# Substitutions in a minibinder against an adaptin-like domain

The target is a clathrin/coatomer adaptor adaptin-like N-terminal domain-containing protein.

Target sequence: MQTDNVELKKLVYLYLMNYAKSQPDLAIMAVNTFVKDCEDTNPLIRALAVRTMGCIRVEKITEYLCEPLRKCMKDEDPYVRKTAAVCVAKLHDMNPKLVEEQGISWFG

Starting binder sequence: DEVTSTITAPKKNKDYLSPLGAYLVYVLKARLALELPGDYDVDADIEEDGDIVTMTLTIRKRPN

The predicted pose of the binder on its target:
């Protein structure tokens, strides 16, 4: 049951991101979907949402991801924390000034 | 059980959500028919409430 929900979410995220990768405004709107799932009770769904957000290659996206990533860097689950750290590193490569200005703690 | 995903946007951005919803329903129905046993219902509903619109995508496994 719980594993089936993660698998279905993976498919939804896959096709959502395929559609949104060429439409930056839509990719930004999709962030609220991932932010909601970052609060899911299942750590596998939280990690999936974080990983998907880290794959968004729209420079404007970084300002929308700082708060959810900061929360996931402090997540109770170590896999979620590790996934968030990787995502922060990817965003830092894309927009180093903004990530540093937002004061994101990526060390857990 | 069912899986839901939502996107909330300002009402003026409704035109972005309608084609997205139609796309997701189409590709998910196709992918689920190929990959998993059983029948699935996939729906995308767009609901307006004041100045916001919410698209809700739902996947349900049919009892068959």
């Amino acid at each position: 049951m719980q594993t089936d929900n993660v698998e279905l979410k993976k498919l939804v995220y896959l096709y959502l991101m395929n559609y949104a990768k060429s439409q930056p405004d839509l990719a930004i709107m999709a962030v609220n979907t991932f932010v909601k799932d970052c609060e899911d009770t299942n750590p596998l769904i939280r990690a999936l949402a974080v990983r998907t957000m880290g794959c968004i290659r729209v420079e404007k996206i970084t300002e929308y991801l700082c708060e959810p990533l900061r929360k996931c860097m402090k997540d109770e689950d170590p896999y979620v924390r590790k996934t968030a750290a990787v995502c922060v590193a990817k965003l830092h490569d894309m927009n180093p000034k903004l990530v540093e200005e937002q004061g994101i703690s990526w060390f857990g | 059980d069912e899986v839901t995903s939502t996107i909330t946007a300002p009402k003026k951005n409704k035109d972005y959500l309608s084609p997205l919803g139609a796309y997701l329903v189409y590709v998910l129905k196709a992918r689920l028919a190929l990959e998993l046993p059983g029948d699935y219902d996939v729906d995308a509903d767009i609901e307006e409430d004041g100045d916001i619109v919410t698209m809700t995508l739902t996947i349900r496994k049919r009892p068959n």

All structures and binding outcomes here are computational predictions, and none has been measured.

Round 1. S5I and Y23F alter the binder's first strand and its helix. Ser5 hydrogen-bonds to target Lys9, and Tyr23 lies against target Tyr15 and Tyr19. The variant scores far below the starting design, which remains the parent. No reliable bound arrangement emerges. Each substitution removes a hydroxyl, and the lost bond to Lys9 may matter, but their effects cannot be separated.

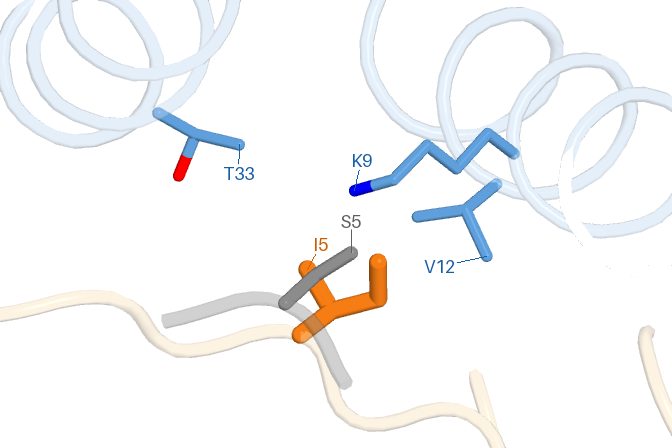
S5I, with the old side chain in gray, the new one in orange and target Lys9, Val12 and Thr33 in blue. Here and below, any dashes link polar atoms that lie close in one sampled model; the text goes by what most predictions agree on, which may be fewer bonds.

Round 2. L24V shortens a helix residue touching target Tyr15, while I59E puts a charge on the third strand, where Ile59 meets target Leu8. The pair scores far below the parent and is dropped. The model cannot place this binder with confidence. Valine is less suited to helices than leucine, and a carboxylate is costly to bury against Leu8, so either could be responsible.

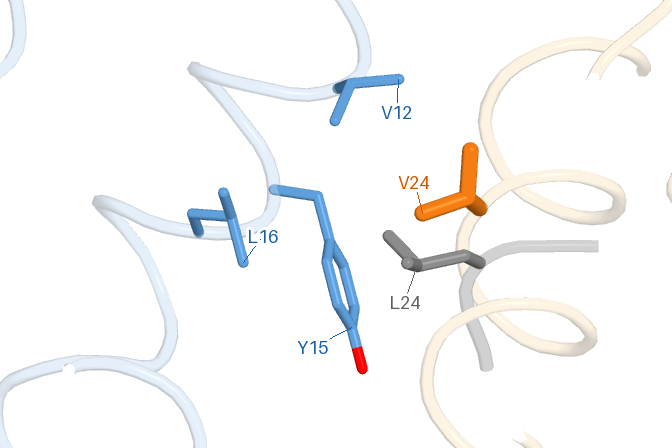
L24V beside target Val12, Tyr15 and Leu16.

Round 3. Y16K and V27M both fall in the binder's helix. Tyr16 hydrogen-bonds to target Asp25 and touches target Met29, while Val27 meets target Tyr15. This variant scores above the parent and replaces it. Lys16 forms a salt bridge with Asp25 and reaches target Leu26, Met27 keeps the Tyr15 contact, and binder Leu24 gains target Leu16. Charge pairing and a flexible, helix-friendly methionine are both plausible contributors.

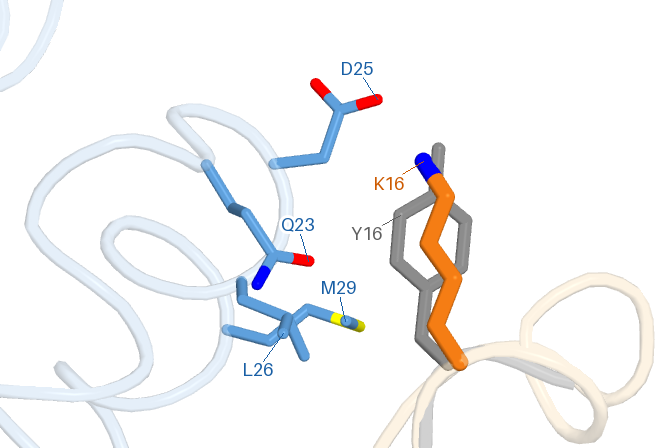
Y16K with target Gln23, Asp25, Leu26 and Met29.

Round 4. T4E changes a first-strand residue whose backbone bonds to target Lys9, and M27P changes the helix residue against target Tyr15. The result scores far below the parent, and neither is kept. Both contacts survive, but binder Tyr23 and Arg31 lose, respectively, their packing and hydrogen bond with Tyr15, and the Lys16 salt bridge disappears. These losses along the helix suggest distortion by proline, though Glu4 may contribute.

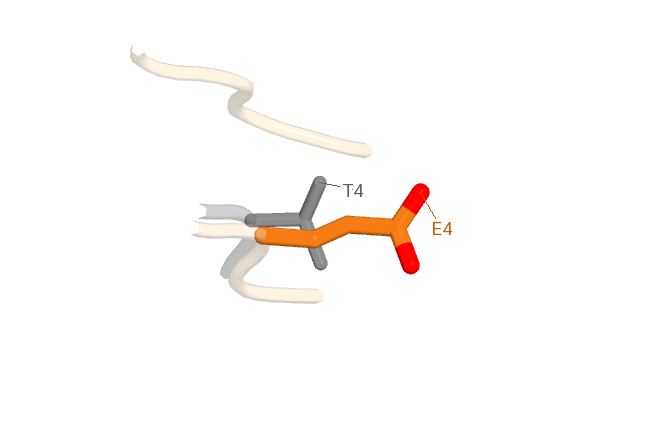
T4E, with no target residue near enough to be drawn.

Round 5. L20I and L24F reshape the hydrophobic face of the binder's helix. Leu20 rests on target Leu16 and Tyr19, and Leu24 on target Tyr15 and Leu16. Together they score far below the parent, which stands. The complex is too uncertain for contacts to be read. Both replacements are nonpolar, so the likely difficulty is shape, whether isoleucine's branching or phenylalanine's bulk.

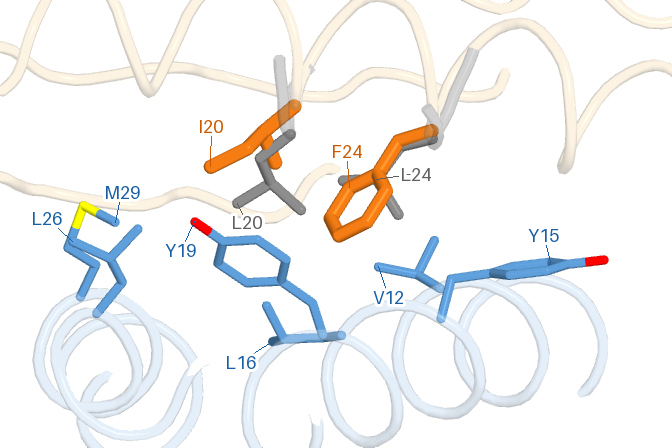
L24F and L20I among target Val12, Tyr15, Leu16, Tyr19, Leu26 and Met29.

Round 6. S5N alone replaces the first-strand serine that hydrogen-bonds to target Lys9. It scores above the parent and is carried forward. Asn5 keeps that bond and adds others to target Thr33 and Asp37, while binder Ile7 gains target Ala30 and Thr33. An amide both donates and accepts hydrogen bonds, which probably lets it link these target helices and settle the strand against them.

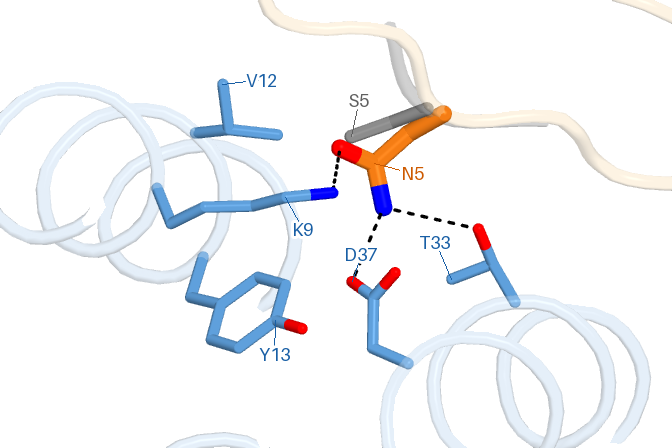
S5N with target Lys9, Val12, Tyr13, Thr33 and Asp37.

Round 7. I7F enlarges the first-strand side chain lying against target Met29, Ala30 and Thr33. The variant scores far below the parent, so isoleucine stays. Phe7 retains these neighbors and reaches target Leu16, but the flanking binder residues Thr6 and Thr8 rearrange their hydrogen bonds, and Thr6 loses target Lys36. The ring appears to fit only by shifting the strand, a cost that extra contact does not repay.

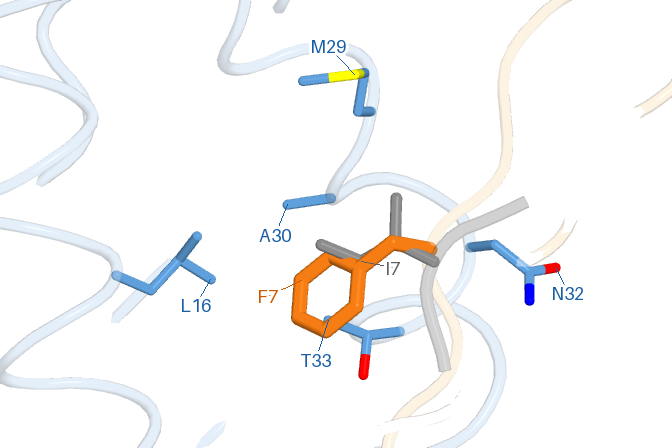
I7F with target Leu16, Met29, Ala30, Asn32 and Thr33.

Round 8. A9N and M27K put polar side chains where Ala9, on the binder's first strand, touches target Met29 and Met27, on its helix, touches target Tyr15. The pair scores below the parent and is set aside. Asn9 adds a hydrogen bond to the Met29 backbone and Lys27 still meets Tyr15, but binder Ile7 loses Met29. The new bond may not offset the cost of shielding polar groups from water.

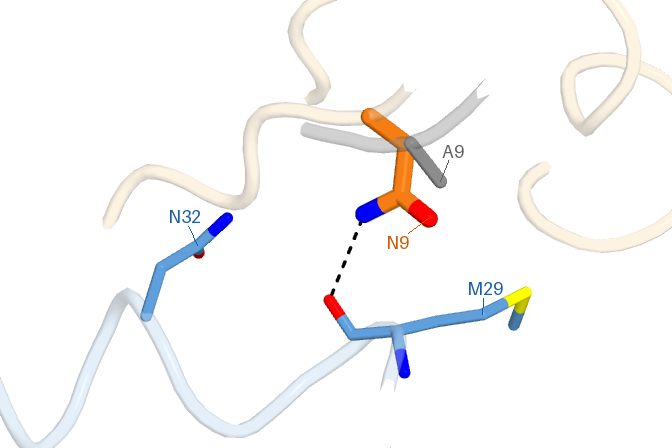
A9N beside target Met29 and Asn32.

Round 9. N13M replaces a binder helix residue touching target Met29, and L36Y a loop residue with no persistent target contact. Scoring above the parent, the variant takes its place. Met13 lies against target Asp25 and Leu26. Tyr36 meets target Thr3, Glu7 and Leu11 and hydrogen-bonds to Glu7, while binder Ile7 gains target Leu16. The interface seems to grow at both ends, and either substitution could supply the gain.

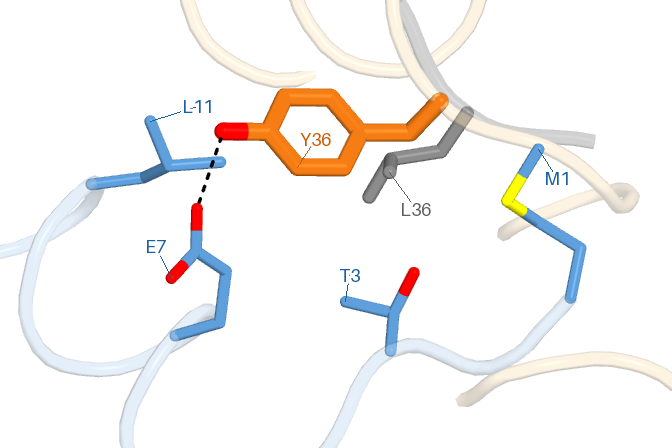
L36Y with target Met1, Thr3, Glu7 and Leu11.

Round 10. I7Q makes polar the strand residue nestled among target Leu16, Met29, Ala30 and Thr33, while Y36L removes the loop tyrosine bonded to target Glu7. The outcome is a score far below the parent, and both are discarded. Gln7 bonds to Thr33 but gives up Leu16 and Ala30, Leu36 only grazes target Leu8, and binder Asn5 loses its bonds to target Lys9 and Asp37. Poorer packing at both sites probably contributes.

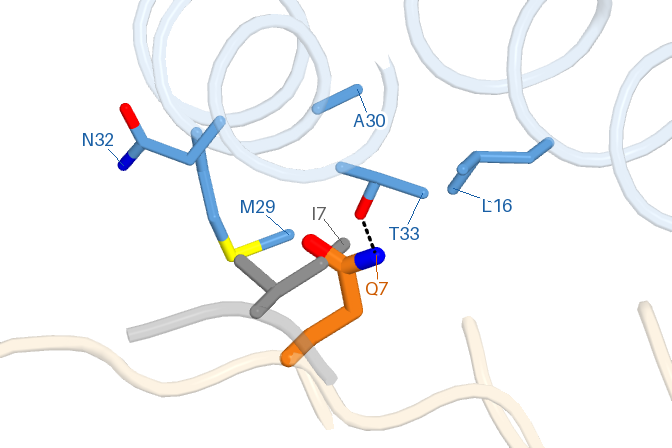
I7Q with target Leu16, Met29, Ala30, Asn32 and Thr33.

Round 11. N5I replaces the strand amide bonded to target Lys9, Thr33 and Asp37, and M13G removes the helix side chain against target Asp25 and Leu26. This combination scores far below the parent and goes no further. Ile5 touches Lys9, Thr33 and target Val12 without hydrogen bonding, and Gly13 hardly reaches the target. Nonpolar contact seems a poor exchange for the polar network, although glycine may also loosen the helix.

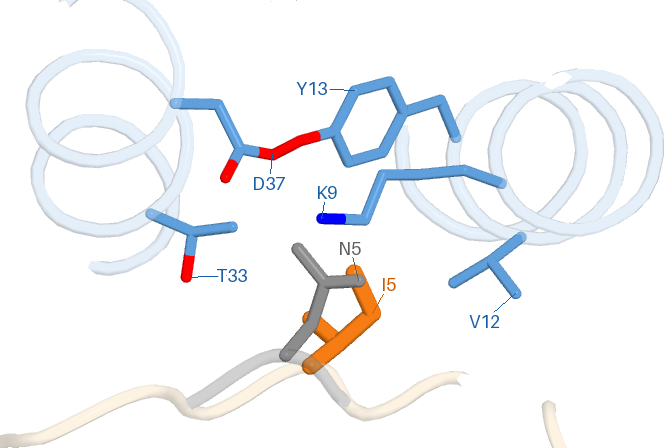
N5I with target Lys9, Val12, Tyr13, Thr33 and Asp37.

Round 12. L24F and L32D change binder helix leucines, the first against target Tyr15 and Leu16, the second against target Leu11. The parent is retained, as the variant scores far below it. No dependable complex is predicted. Phe24 also appears in round 5, which casts suspicion on its bulk, but it is never tested alone, and aspartate beside Leu11 could be harmful by itself.

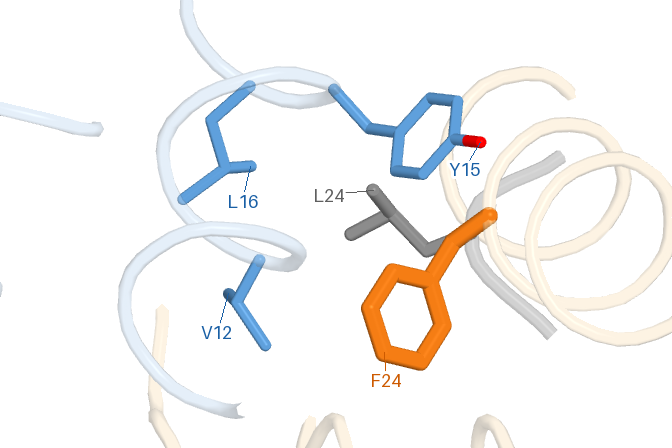
L24F beside target Val12, Tyr15 and Leu16.

Round 13. I7G removes the strand side chain that contacts target Leu16, Met29, Ala30 and Thr33. On its own it scores far below the parent and is not adopted. Gly7 merely brushes Met29 and Thr33, and binder Asn5 loses its bond to Thr33. An unfilled hollow and a more flexible strand are likely causes. Taken with round 7, this suggests a site sensitive to both too little and too much bulk.

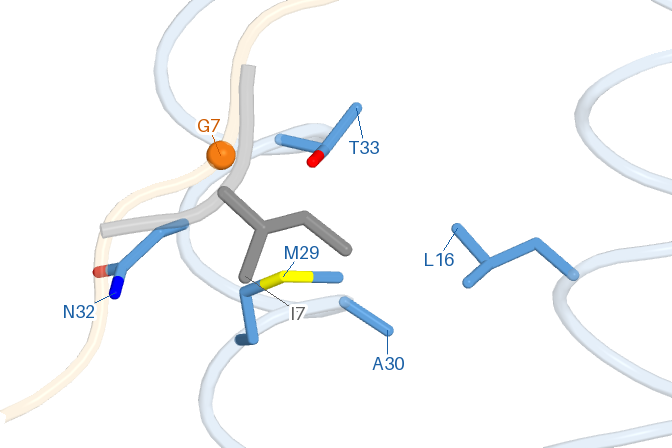
I7G with target Leu16, Met29, Ala30, Asn32 and Thr33.

Round 14. L28F enlarges a helix residue against target Leu11, Val12 and Tyr15, and Y36D replaces the loop ring against target Thr3, Glu7 and Leu11. The variant scores far below the parent and is abandoned. Phe28 keeps the same neighbors, but Asp36 makes no lasting contact, binder Arg31 loses its bond to Tyr15, and binder Leu32 loses Leu11. The larger ring may lift the helix, and Glu7 may repel the aspartate.

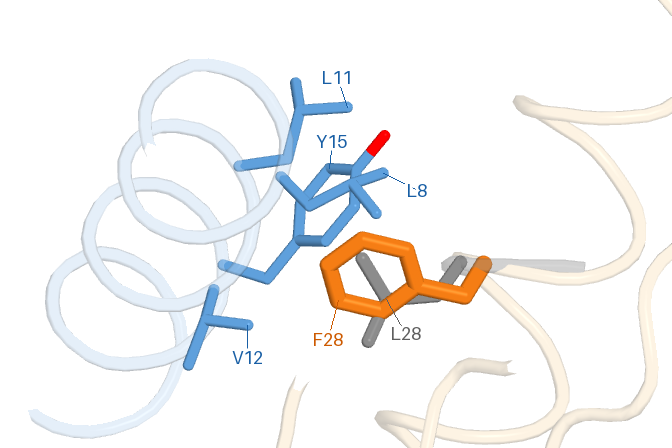
L28F among target Leu8, Leu11, Val12 and Tyr15.

Round 15. E2R reverses the charge near the start of the binder's first strand, where Glu2 only skims target Asn5. It scores about level with the parent, which is kept. Arg2 makes the same marginal contact. The position probably faces mostly solvent, where either charge is acceptable.

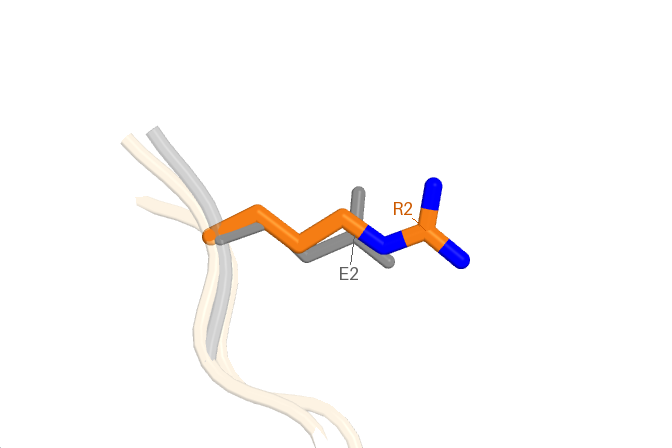
E2R, with no target residue within drawing range.

Round 16. N5K places a long, positive side chain where the binder's strand asparagine bonds to target Lys9, Thr33 and Asp37. The substitution scores far below the parent, so asparagine remains. Lys5 forms a salt bridge with Asp37 and bonds to target Tyr13 and Thr33, but its charge sits near Lys9. Binder Thr4 and Thr6 lose their backbone bonds to Lys9 and Thr33. Repulsion and strand displacement apparently outweigh the salt bridge.

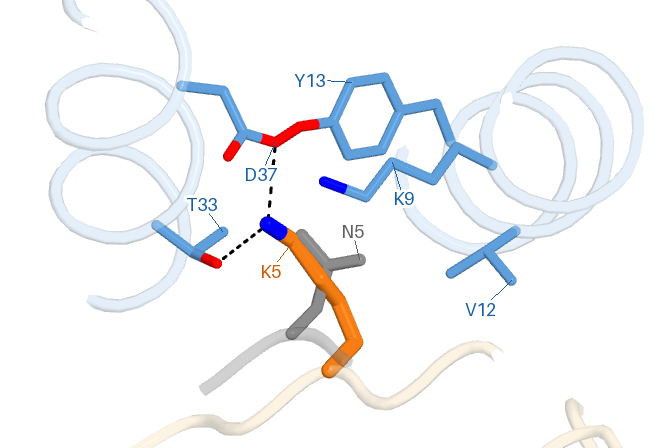
N5K with target Lys9, Val12, Tyr13, Thr33 and Asp37.

Round 17. N5Q lengthens the strand amide bonded to target Lys9, Thr33 and Asp37, while M13F puts a ring in place of the helix methionine against target Asp25 and Leu26. The pair scores far below the parent and is not retained. Gln5 bonds to Lys9 and Asp37 but no longer to Thr33, Phe13 trades Leu26 for target Met29, and binder Ile7 loses target Ala30. Either larger side chain could be disturbing the fit.

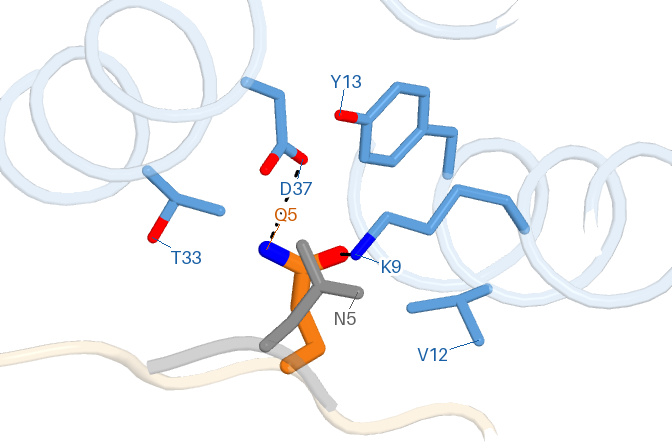
N5Q with target Lys9, Val12, Tyr13, Thr33 and Asp37.

Round 18. K16S removes the binder helix lysine that forms a salt bridge with target Asp25. The score is essentially unchanged, and the parent keeps its lysine. Ser16 makes only glancing contact with target Leu26, while binder Met13 gains target Met29. The salt bridge thus seems dispensable in this parent, so it should not be assumed to explain round 3.

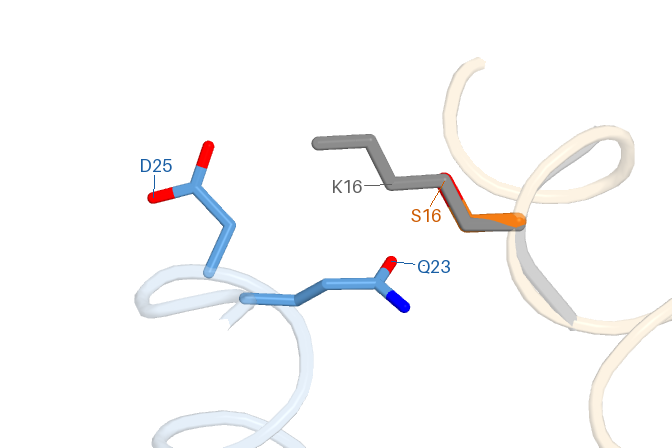
K16S beside target Gln23 and Asp25.

The best design is the parent established in round 9, carrying S5N, N13M, Y16K, V27M and L36Y. It scores far above the starting design, and its interface is predicted with confidence.

Final binder sequence: DEVTNTITAPKKMKDKLSPLGAYLVYMLKARLALEYPGDYDVDADIEEDGDIVTMTLTIRKRPN

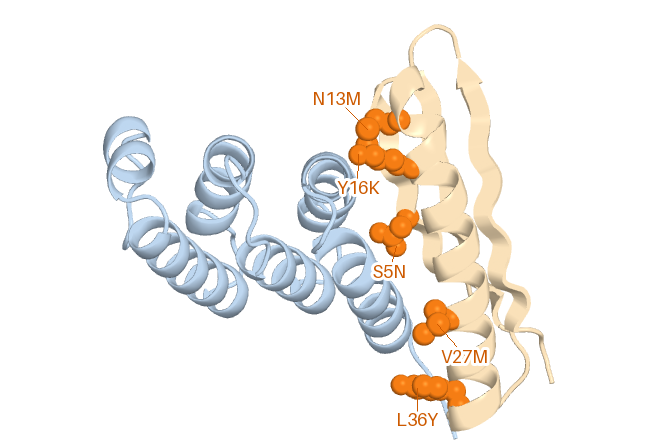
The final complex, with the target in pale blue, the binder in pale orange and side chains that differ from the start as orange spheres.

Against this target, the predictions favor a closely fitted strand beside a largely hydrophobic helix face. The clearest preferences are on the strand. Binder position 5 favors asparagine, a short neutral amide linking target Lys9, Thr33 and Asp37. Position 7 favors isoleucine, a medium-sized nonpolar side chain among target Leu16, Met29, Ala30 and Thr33. The backbones of binder Thr4, Thr6 and Thr8 add hydrogen bonds along this edge.

On the helix, the favored design has leucines at 20, 24, 28 and 32, with Tyr23, Met27 and Arg31, covering target Leu11, Val12, Tyr15, Leu16 and Tyr19. Binder Ile59 covers target Leu8, Met13 reaches target Leu26, and Tyr36 offers a ring to target Leu11 and a hydroxyl to target Glu7. Evidence at these sites comes from paired substitutions or contacts alone, so individual preferences are less certain. Binder positions 2 and 16 tolerate the changes tried.

The predictions argue against lysine at binder position 5 and against glycine or phenylalanine at 7. More tentatively, they disfavor proline in the helix, larger rings in place of its leucines, and acidic residues facing the target's hydrophobic surface or Glu7. A new hydrogen bond or salt bridge appears to help predicted binding only when the surrounding fit is preserved.